The target was cytochrome b-c1 complex subunit 6 from green plants (Viridiplantae).

Target sequence: MSDEEVVDPKATLEVSCKPKCVRQLKEYQACTKRVEGDESGHKHCTGQYFDYWHCIDKCVAAKLFDHLK

Starting nanobody, numbered sequentially along its chain: QVQLVESGGGLVQPGGSLRLSCVASGFSFSDSSGRAMGWFRQAPGKEREGLSLILLFGGGVTSYSDSVKGRFTISRDNAKNTVYLQMNSLKPEDTAVYYCVAAFITISAIYEYWGQGTQVTVSS

The predicted pose of the binder on its target:
């Protein structure tokens, strides 16, 4: 028998888009490691964070567009 | 209650331009979570065709169908709760009823809200 679970469409869209944005995620993760080792307090990863979510958002927009008829 | 009202349609000659507006009520464009606006059209005897979509969150990412890319531009004005479709280089094939759509991406479902449509006729 099939499950009657409610599927979360936002989570589904974002999860399906993660594989397309691995490079941006790795760049963000590398940046966070550099910030953790930084004793100056001047480094940040704001740009890499936004690059990652821009990639996710671009993919989500395309998939949402295909979902709507 | 969500309502979408399109305007700006009409008769235009081939090569001309029109700007459609869609005023939304019942929600605010300023909410940064889970919402998008879009434009679809339907010509007589044809299935409804998606044209463009803009996310109301993040950086406001847009998407376009190949049939209108380069000719149509989606934009928004959050203060007026309005989304626009600028249509340039119009062709007779663009003749259709144009619909505004709002998509709410929630934890449980994607909800769709549609306007009544506005007629665009491209003819000499």
């Amino acid at each position: 028998m099939s499950d009657e679970e409610v599927v979360d469409p936002k989570a589904t869209l974002e999860v399906s888009c993660k594989p397309k944005c691995v490079r941006q995620l790795k760049e963000y993760q590398a940046c966070t490691k550099r910030v953790e080792g930084d004793e100056s307090g001047h480094k940040h990863c704001t740009g890499q964070y936004f690059d990652y979510w821009h990639c996710i958002d671009k993919c989500v927009a395309a998939k949402l567009f295909d979902h709507l008829k | 209650q969500v309502q979408l009202v399109e305007s700006g349609g009409g008769l235009v000659q081939p090569g001309g331009s029109l700007r459609l507006s869609c005023v939304a009520s019942g929600f605010s464009f300023s909410d940064s979570s889970g919402r998008a606006m879009g434009w679809f059209r339907q010509a007589p005897g044809k299935e409804r065709e998606g044209l463009s979509l803009i996310l109301l969150f993040g950086g406001g990412v847009t998407s376009y169908s190949d049939s209108v890319k380069g000719r149509f531009t989606i934009s928004r004005d959050n203060a007026k709760n309005t989304v626009y479709l600028q249509m340039n280089s119009l062709k007779p094939e663009d003749t259709a009823v144009y619909y505004c759509v709002a998509a709410f991406i929630t934890i449980s479902a994607i909800y769709e809200y549609w306007g009544q449509g506005t007629q665009v006729t491209v003819s000499s």

All structures and changes in binding described here were computed, not measured.

## Design 1: I107R

The swap I107R, in the binder's CDR3 loop, was predicted to leave binding about the same. The starting nanobody could not be placed on the target with confidence, and the new arginine only grazed target V6, V7, D8 and P9. A positive charge near an aspartate can look attractive, but proximity alone does not make a salt bridge. The starting sequence remained the running best.

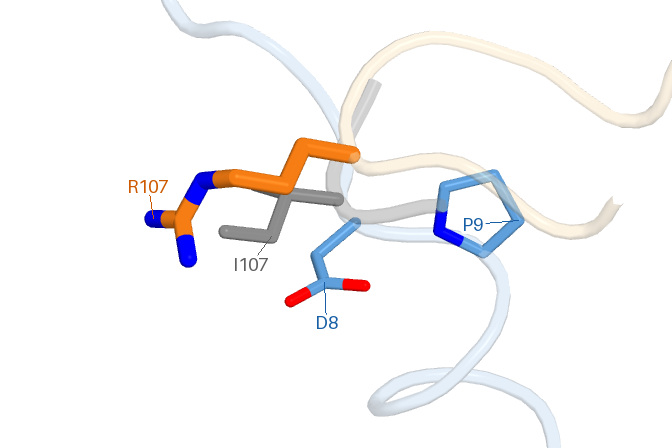
I107R beside target D8 and P9, with the old side chain in gray, the new one in orange and target residues in blue. Dashes in these pictures mark polar contacts in a single prediction; the text follows the consensus of the predictions, so the two can differ.

## Design 2: E112S

E112S, also in CDR3, was predicted to boost binding and became the running best. The serine merely brushed target L68, too little to explain the gain. One possibility is that removing a negative charge helped more than anything the serine added.

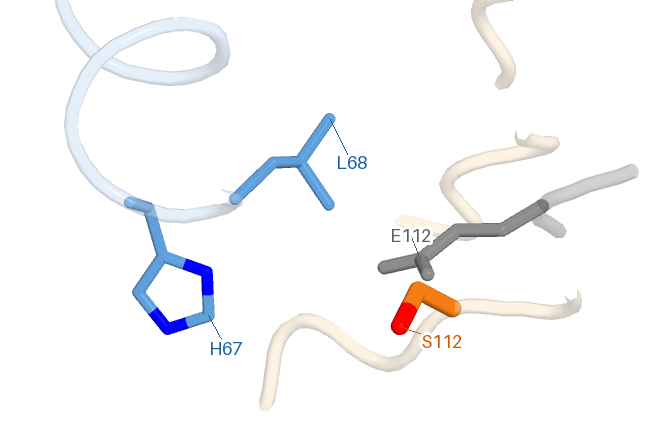
E112S near target H67 and L68.

## Design 3: F57W

In CDR2, F57W was predicted to boost binding greatly and was carried forward. Phenylalanine had rested against target K10. Tryptophan kept that contact, reached target V60 and formed a hydrogen bond with target D57. Its indole ring offers both a broader surface and an NH donor that phenylalanine lacks, which probably accounted for the gain. Elsewhere, the backbone of binder I110 gained a hydrogen bond to target H67.

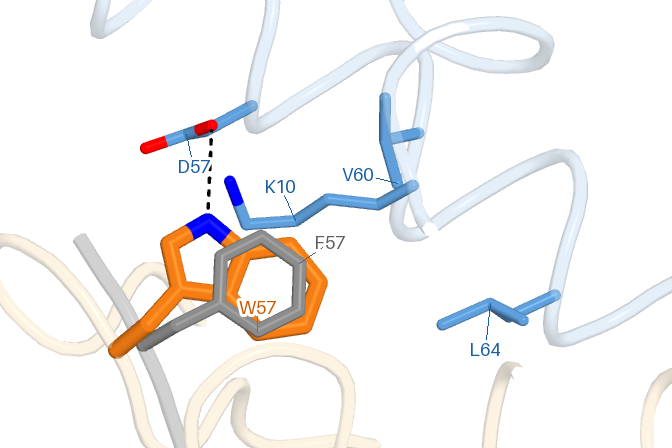
F57W with target K10, D57, V60 and L64.

## Design 4: L53G+I105Y

Together, L53G+I105Y were predicted to diminish binding sharply, leaving no reliable model of the complex. In design 3, still the running best, L53 of CDR2 lay against target A61, L64 and F65, and I105 of CDR3 against target P9, K10, L13 and L64. Glycine would remove hydrophobic packing at one site and tyrosine might crowd the other, but their effects could not be separated.

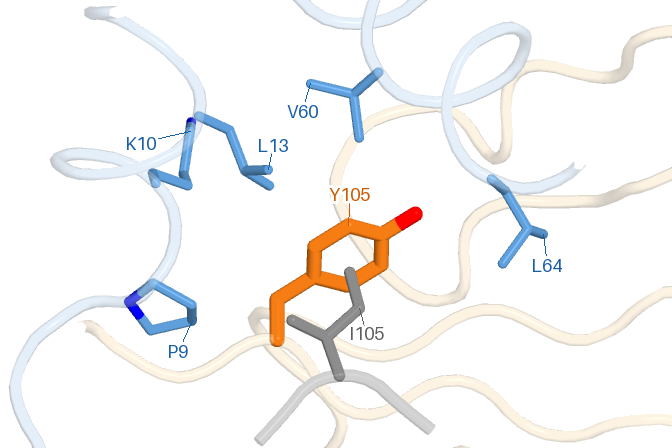
I105Y with target P9, K10, L13, V60 and L64.

## Design 5: L53F+I110Y

L53F+I110Y was predicted to diminish binding greatly and was discarded. Binder L53 had covered target A61, L64 and F65, while I110 in CDR3 had met target L64 and H67. The variant could not be docked confidently. Aromatic rings are larger and stiffer than these aliphatic side chains, so either might have fitted poorly around target L64.

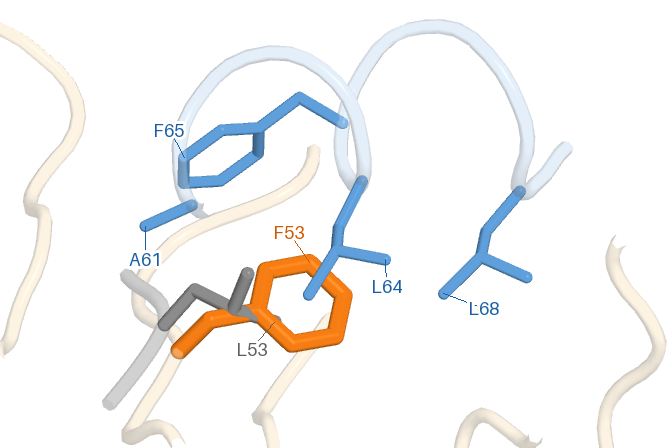
L53F with target A61, L64, F65 and L68.

## Design 6: A36G+I110V

With A36G+I110V, predicted binding hardly changed, and design 3 stayed the running best. Position 36 in CDR1 only skimmed target L64, whether as alanine or glycine. Binder V110 retained the packing on target L64 and H67 without the backbone hydrogen bond, and binder A103 picked up contact with target L64. These small losses and gains may have balanced.

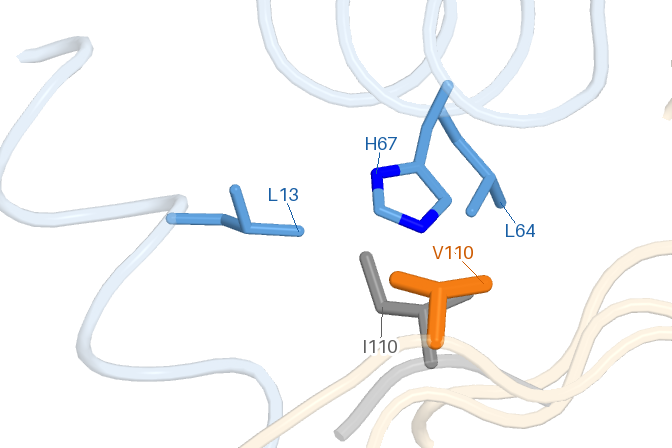
I110V near target L13, L64 and H67.

## Design 7: V101Y

The CDR3 swap V101Y was predicted to diminish binding and was not kept. Tyrosine met target L68 as valine had, but other contacts shifted. Binder S63, S65 and I110 gained contacts with target A61, F65 and P9, respectively. Meanwhile, binder F40 left target F65, binder I105 left target L13, and the hydrogen bond to target H67 disappeared. The larger ring seemingly nudged the nanobody into a poorer overall fit.

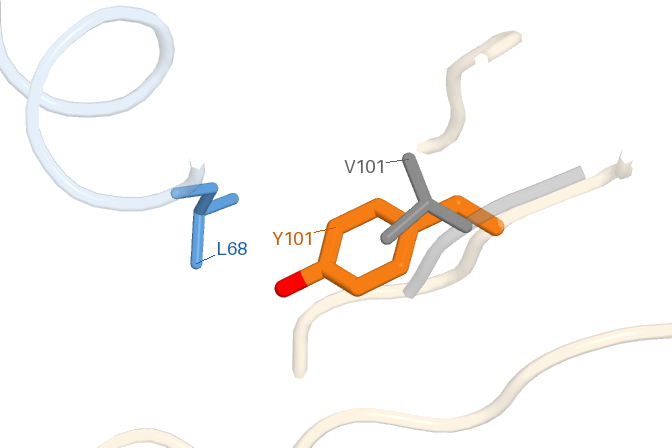
V101Y beside target L68.

## Design 8: W57Y

W57Y was predicted to diminish binding, so tryptophan stayed. Tyrosine still lay against target K10 but lost both the packing on target V60 and the hydrogen bond to target D57. Binder A103 gained contact with target L64, while binder I105 lost target L13 and the bond to target H67 broke. Tyrosine can also donate a hydrogen bond, so the shape of the indole and the placement of its donor probably mattered.

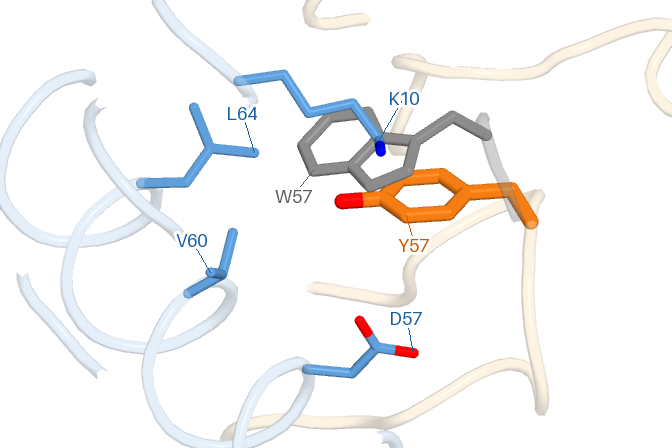
W57Y with target K10, D57, V60 and L64.

## Design 9: L53R+T106F

The pair L53R+T106F was predicted to diminish binding severely and was dropped, having yielded no dependable placement. T106 in CDR3 had scarcely reached target P9, whereas binder L53 had sat on the nonpolar patch of target A61, L64 and F65. Burying a charge there was the likelier problem, although the added phenylalanine could also have contributed.

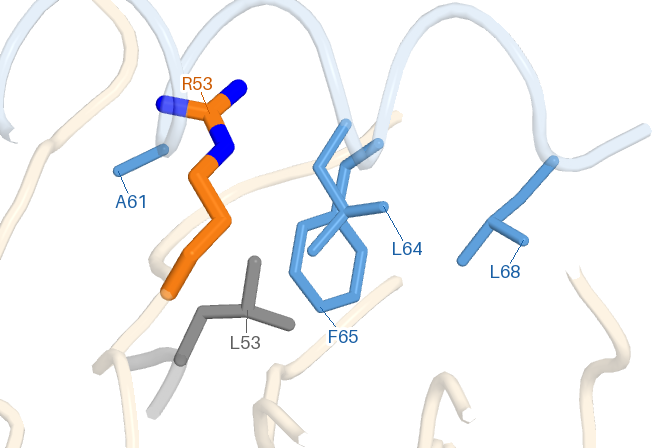
L53R with target A61, L64, F65 and L68.

## Design 10: S33N+G59R+I105L

S33N+G59R+I105L, one swap in each CDR, was predicted to boost binding and became the running best. Binder G59 had made no lasting contact, but arginine reached target F50, whose aromatic ring can suit a flat, positively charged guanidinium group. Binder N33, like the serine before it, only brushed target K10. Binder L105 held target K10 and L64 but gave up P9 and L13.

Binder S63, S65 and A103 also gained packing, while binder L53 lost target A61, binder V101 lost target L68, and the hydrogen bond to target H67 vanished. The arginine's added reach was a plausible source of the gain, but it was not tested alone.

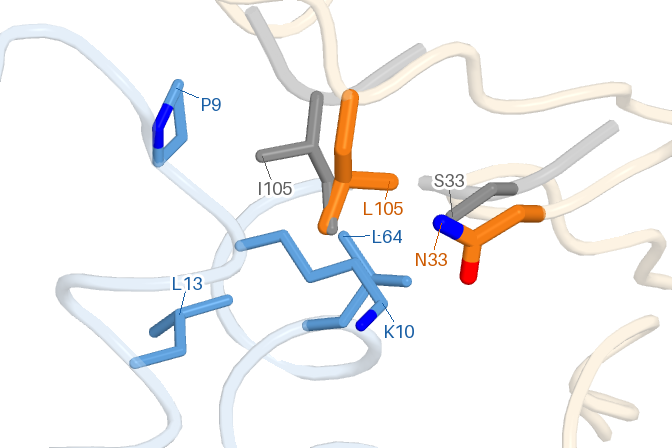
I105L and S33N with target P9, K10, L13 and L64.

## Design 11: S30E

Predicted binding was essentially unchanged by S30E, which was not adopted. Neither serine nor glutamate at this CDR1 position made a persistent contact, so the new charge probably lay too far from the target to matter.

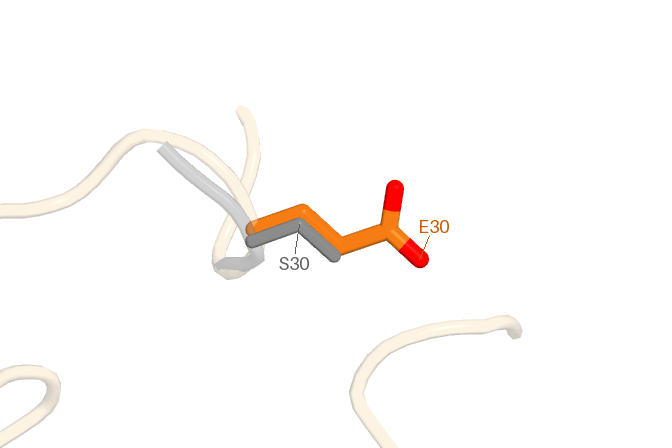
S30E, with no target residue close enough to be drawn.

## Design 12: W57Y+R59G

W57Y+R59G was predicted to diminish binding greatly, and design 10 remained the running best. Tyrosine kept target K10 but lost target V60 and the hydrogen bond to target D57. Glycine gave up target F50 and only grazed D57. Binder F40, S65 and A103 lost contacts too. The drop was larger than for W57Y alone in an earlier background, suggesting that the arginine contributed.

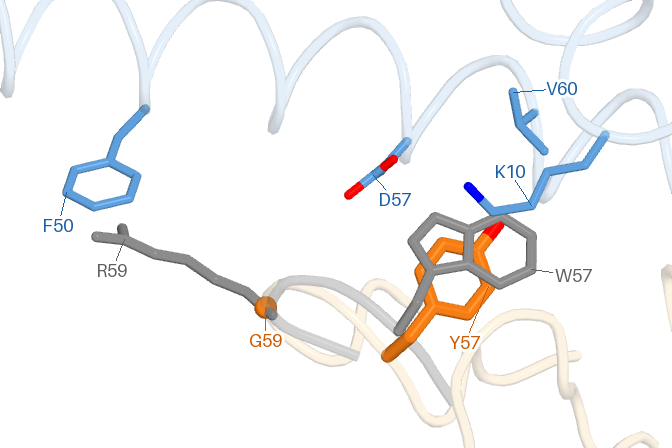
W57Y+R59G with target K10, F50, D57 and V60.

## Design 13: G58N+L105Q+S108D

Combining G58N+L105Q+S108D was predicted to diminish binding sharply, and none of the swaps was kept. Position 58 in CDR2 stayed at the fringe of target D57. In CDR3, the polar Q105 retained target K10 but exchanged L64 for L13. Binder S108 had shared a backbone hydrogen bond with target V7, whereas aspartate made no stable contact. The neighboring backbone bond between binder I107 and target D8 was also lost. Repulsion from this acidic stretch of the target may have loosened the loop, as may the loss of leucine's hydrophobic surface.

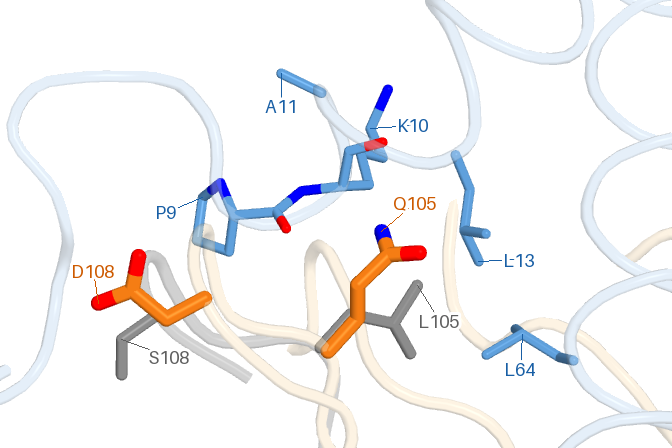
L105Q and S108D with target P9, K10, A11, L13 and L64, the old binder laid onto the new pose.

## Design 14: N33S+W57Y+R59G

N33S+W57Y+R59G was predicted to diminish binding greatly and was set aside. Serine lost asparagine's faint contact with target K10. As in design 12, the CDR2 swaps removed packing on target V60 and F50 and the hydrogen bond to target D57. The backbone bond to target V7 went as well. Since the loss was large with either residue at binder position 33, the CDR2 pair was the likely cause.

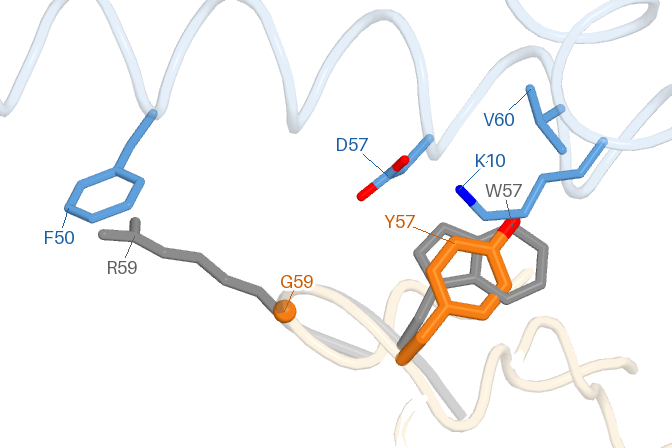
W57Y and R59G near target K10, F50, D57 and V60.

## Design 15: V61Q

On its own, V61Q in CDR2 was predicted to diminish binding, so valine stayed. Glutamine preserved the packing on target D57 and K58 and added a hydrogen bond to the backbone of target H54. Binder L53, R59 and S63 gained contacts, but binder F40 lost target F65 and binder S108 lost its backbone bond to target V7. Accommodating the longer side chain may have cost more elsewhere than the new hydrogen bond returned.

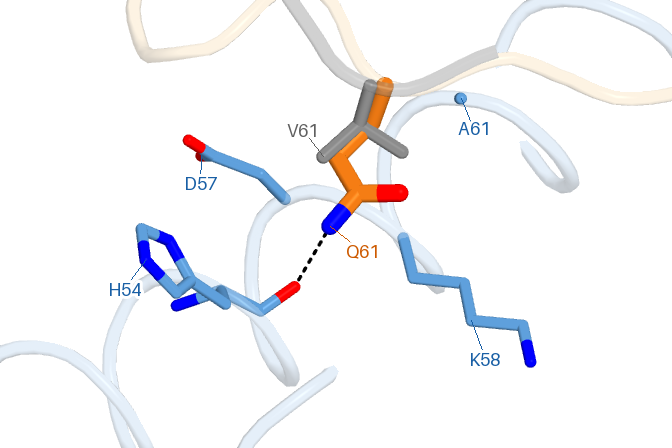
V61Q with target H54, D57, K58 and A61.

## Design 16: V61R+A109L

The swaps V61R+A109L were predicted to diminish binding severely and were rejected, with no trustworthy arrangement of the complex. Binder V61 had fitted against target D57 and K58, while A109 in CDR3 had just reached target P9. Arginine could in principle pair with the aspartate, but its length and the adjacent lysine may have worked against it. The leucine's share remained unknown.

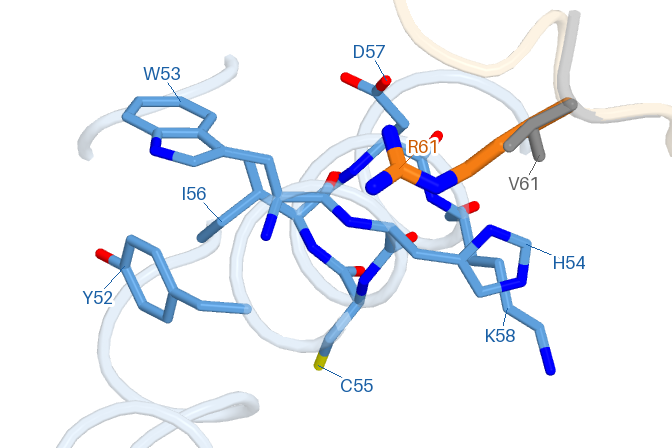
V61R laid onto the earlier design's pose, with target residues Y52 through K58.

## Design 17: V61A+S112K

V61A+S112K was predicted to boost binding and became the running best. Alanine maintained contact with target D57 and K58 with less bulk, consistent with limited room at that site. Lysine lay against target L68, which serine had hardly reached, probably using the nonpolar part of its long side chain. Binder L53 gained target L68 and binder S63 gained target F65, while binder F40 and A103 lost target F65 and L64, respectively. Either swap, or both, could have supplied the benefit.

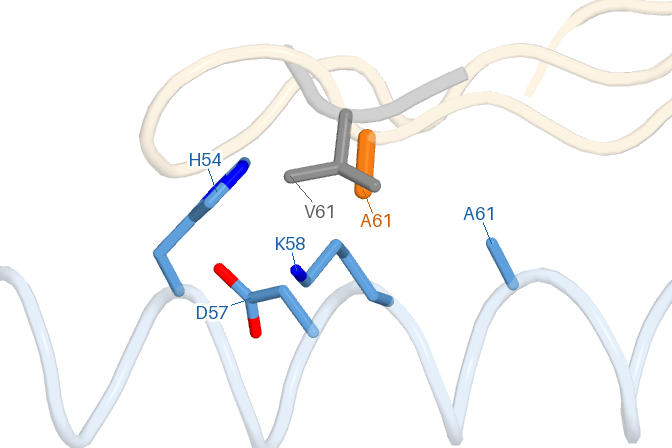
V61A with target H54, D57, K58 and A61.

## Design 18: L55F+R59F+I110N

L55F+R59F+I110N was predicted to diminish binding greatly and was not retained. In the running best, L55 of CDR2 contacted target D57 and A61, binder R59 met target F50 and H54, and binder I110 met target P9, L64 and H67. The variant could not be positioned reliably. Added bulk at 55, lost charge at 59 and a polar amide at 110 were all possible causes.

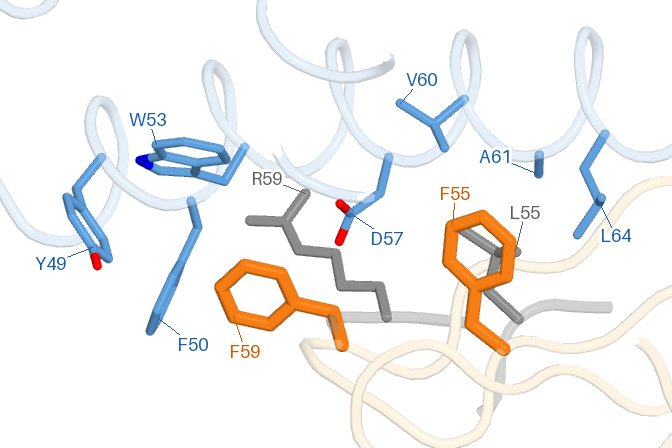
L55F and R59F with target Y49, F50, W53, D57, V60, A61 and L64.

## Design 19: A36W+I107K+K112I

The combination A36W+I107K+K112I was predicted to diminish binding sharply. Where alanine had only skimmed target L64, tryptophan pressed against target D57, V60, A61 and L64. Binder L53 lost target L64 and L68 while regaining A61, perhaps displaced by the new ring. Binder K107 touched target D8 without isoleucine's backbone hydrogen bond, binder I112 kept target L68, and binder N33 lost a hydrogen bond to target K10. The new packing apparently failed to make up for what was disturbed.

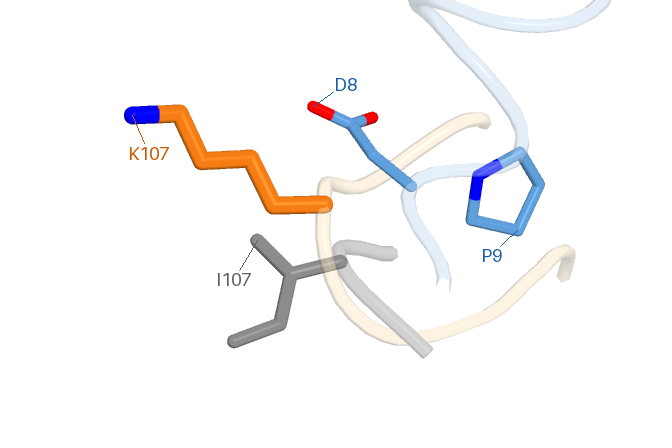
I107K beside target D8 and P9.

## What the target wants from a binder

Design 17 was the best overall. It carried S33N+F57W+G59R+V61A+I105L+E112K, which together were predicted to boost binding greatly over the start and gave a confidently modelled interface.

Final sequence: QVQLVESGGGLVQPGGSLRLSCVASGFSFSDSNGRAMGWFRQAPGKEREGLSLILLWGRGATSYSDSVKGRFTISRDNAKNTVYLQMNSLKPEDTAVYYCVAAFLTISAIYKYWGQGTQVTVSS

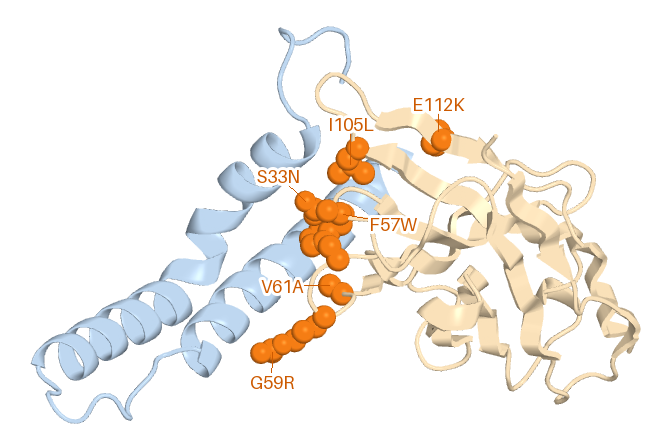
The final complex, with the target in pale blue, the binder in pale orange and side chains that differ from the start as orange spheres.

The predictions most clearly favored tryptophan at binder position 57, packing on target K10 and V60 and hydrogen bonding to target D57. Evidence from combined swaps also favored arginine at 59 against target F50 and H54, a small residue at 61, and lysine at 112 against target L68. Aliphatic side chains at binder L53, L55, L105 and I110 covered the largely nonpolar surface around target L64, supported by binder A103 and framework residues F40, S63 and S65. Binder N33 and the backbone of I107 added hydrogen bonds to target K10 and D8, respectively.

The predictions disfavored phenylalanine or tyrosine at binder position 57, tyrosine at 101 and long polar side chains at 61. With less certainty, because the swaps came in groups, they argued against replacing L53, placing aromatic or polar residues at 105 or 110, adding bulk at 36, or putting an acid at 108. Extra contacts alone were no guarantee of better predicted binding, since their value appeared to depend on how the rest of the interface adjusted.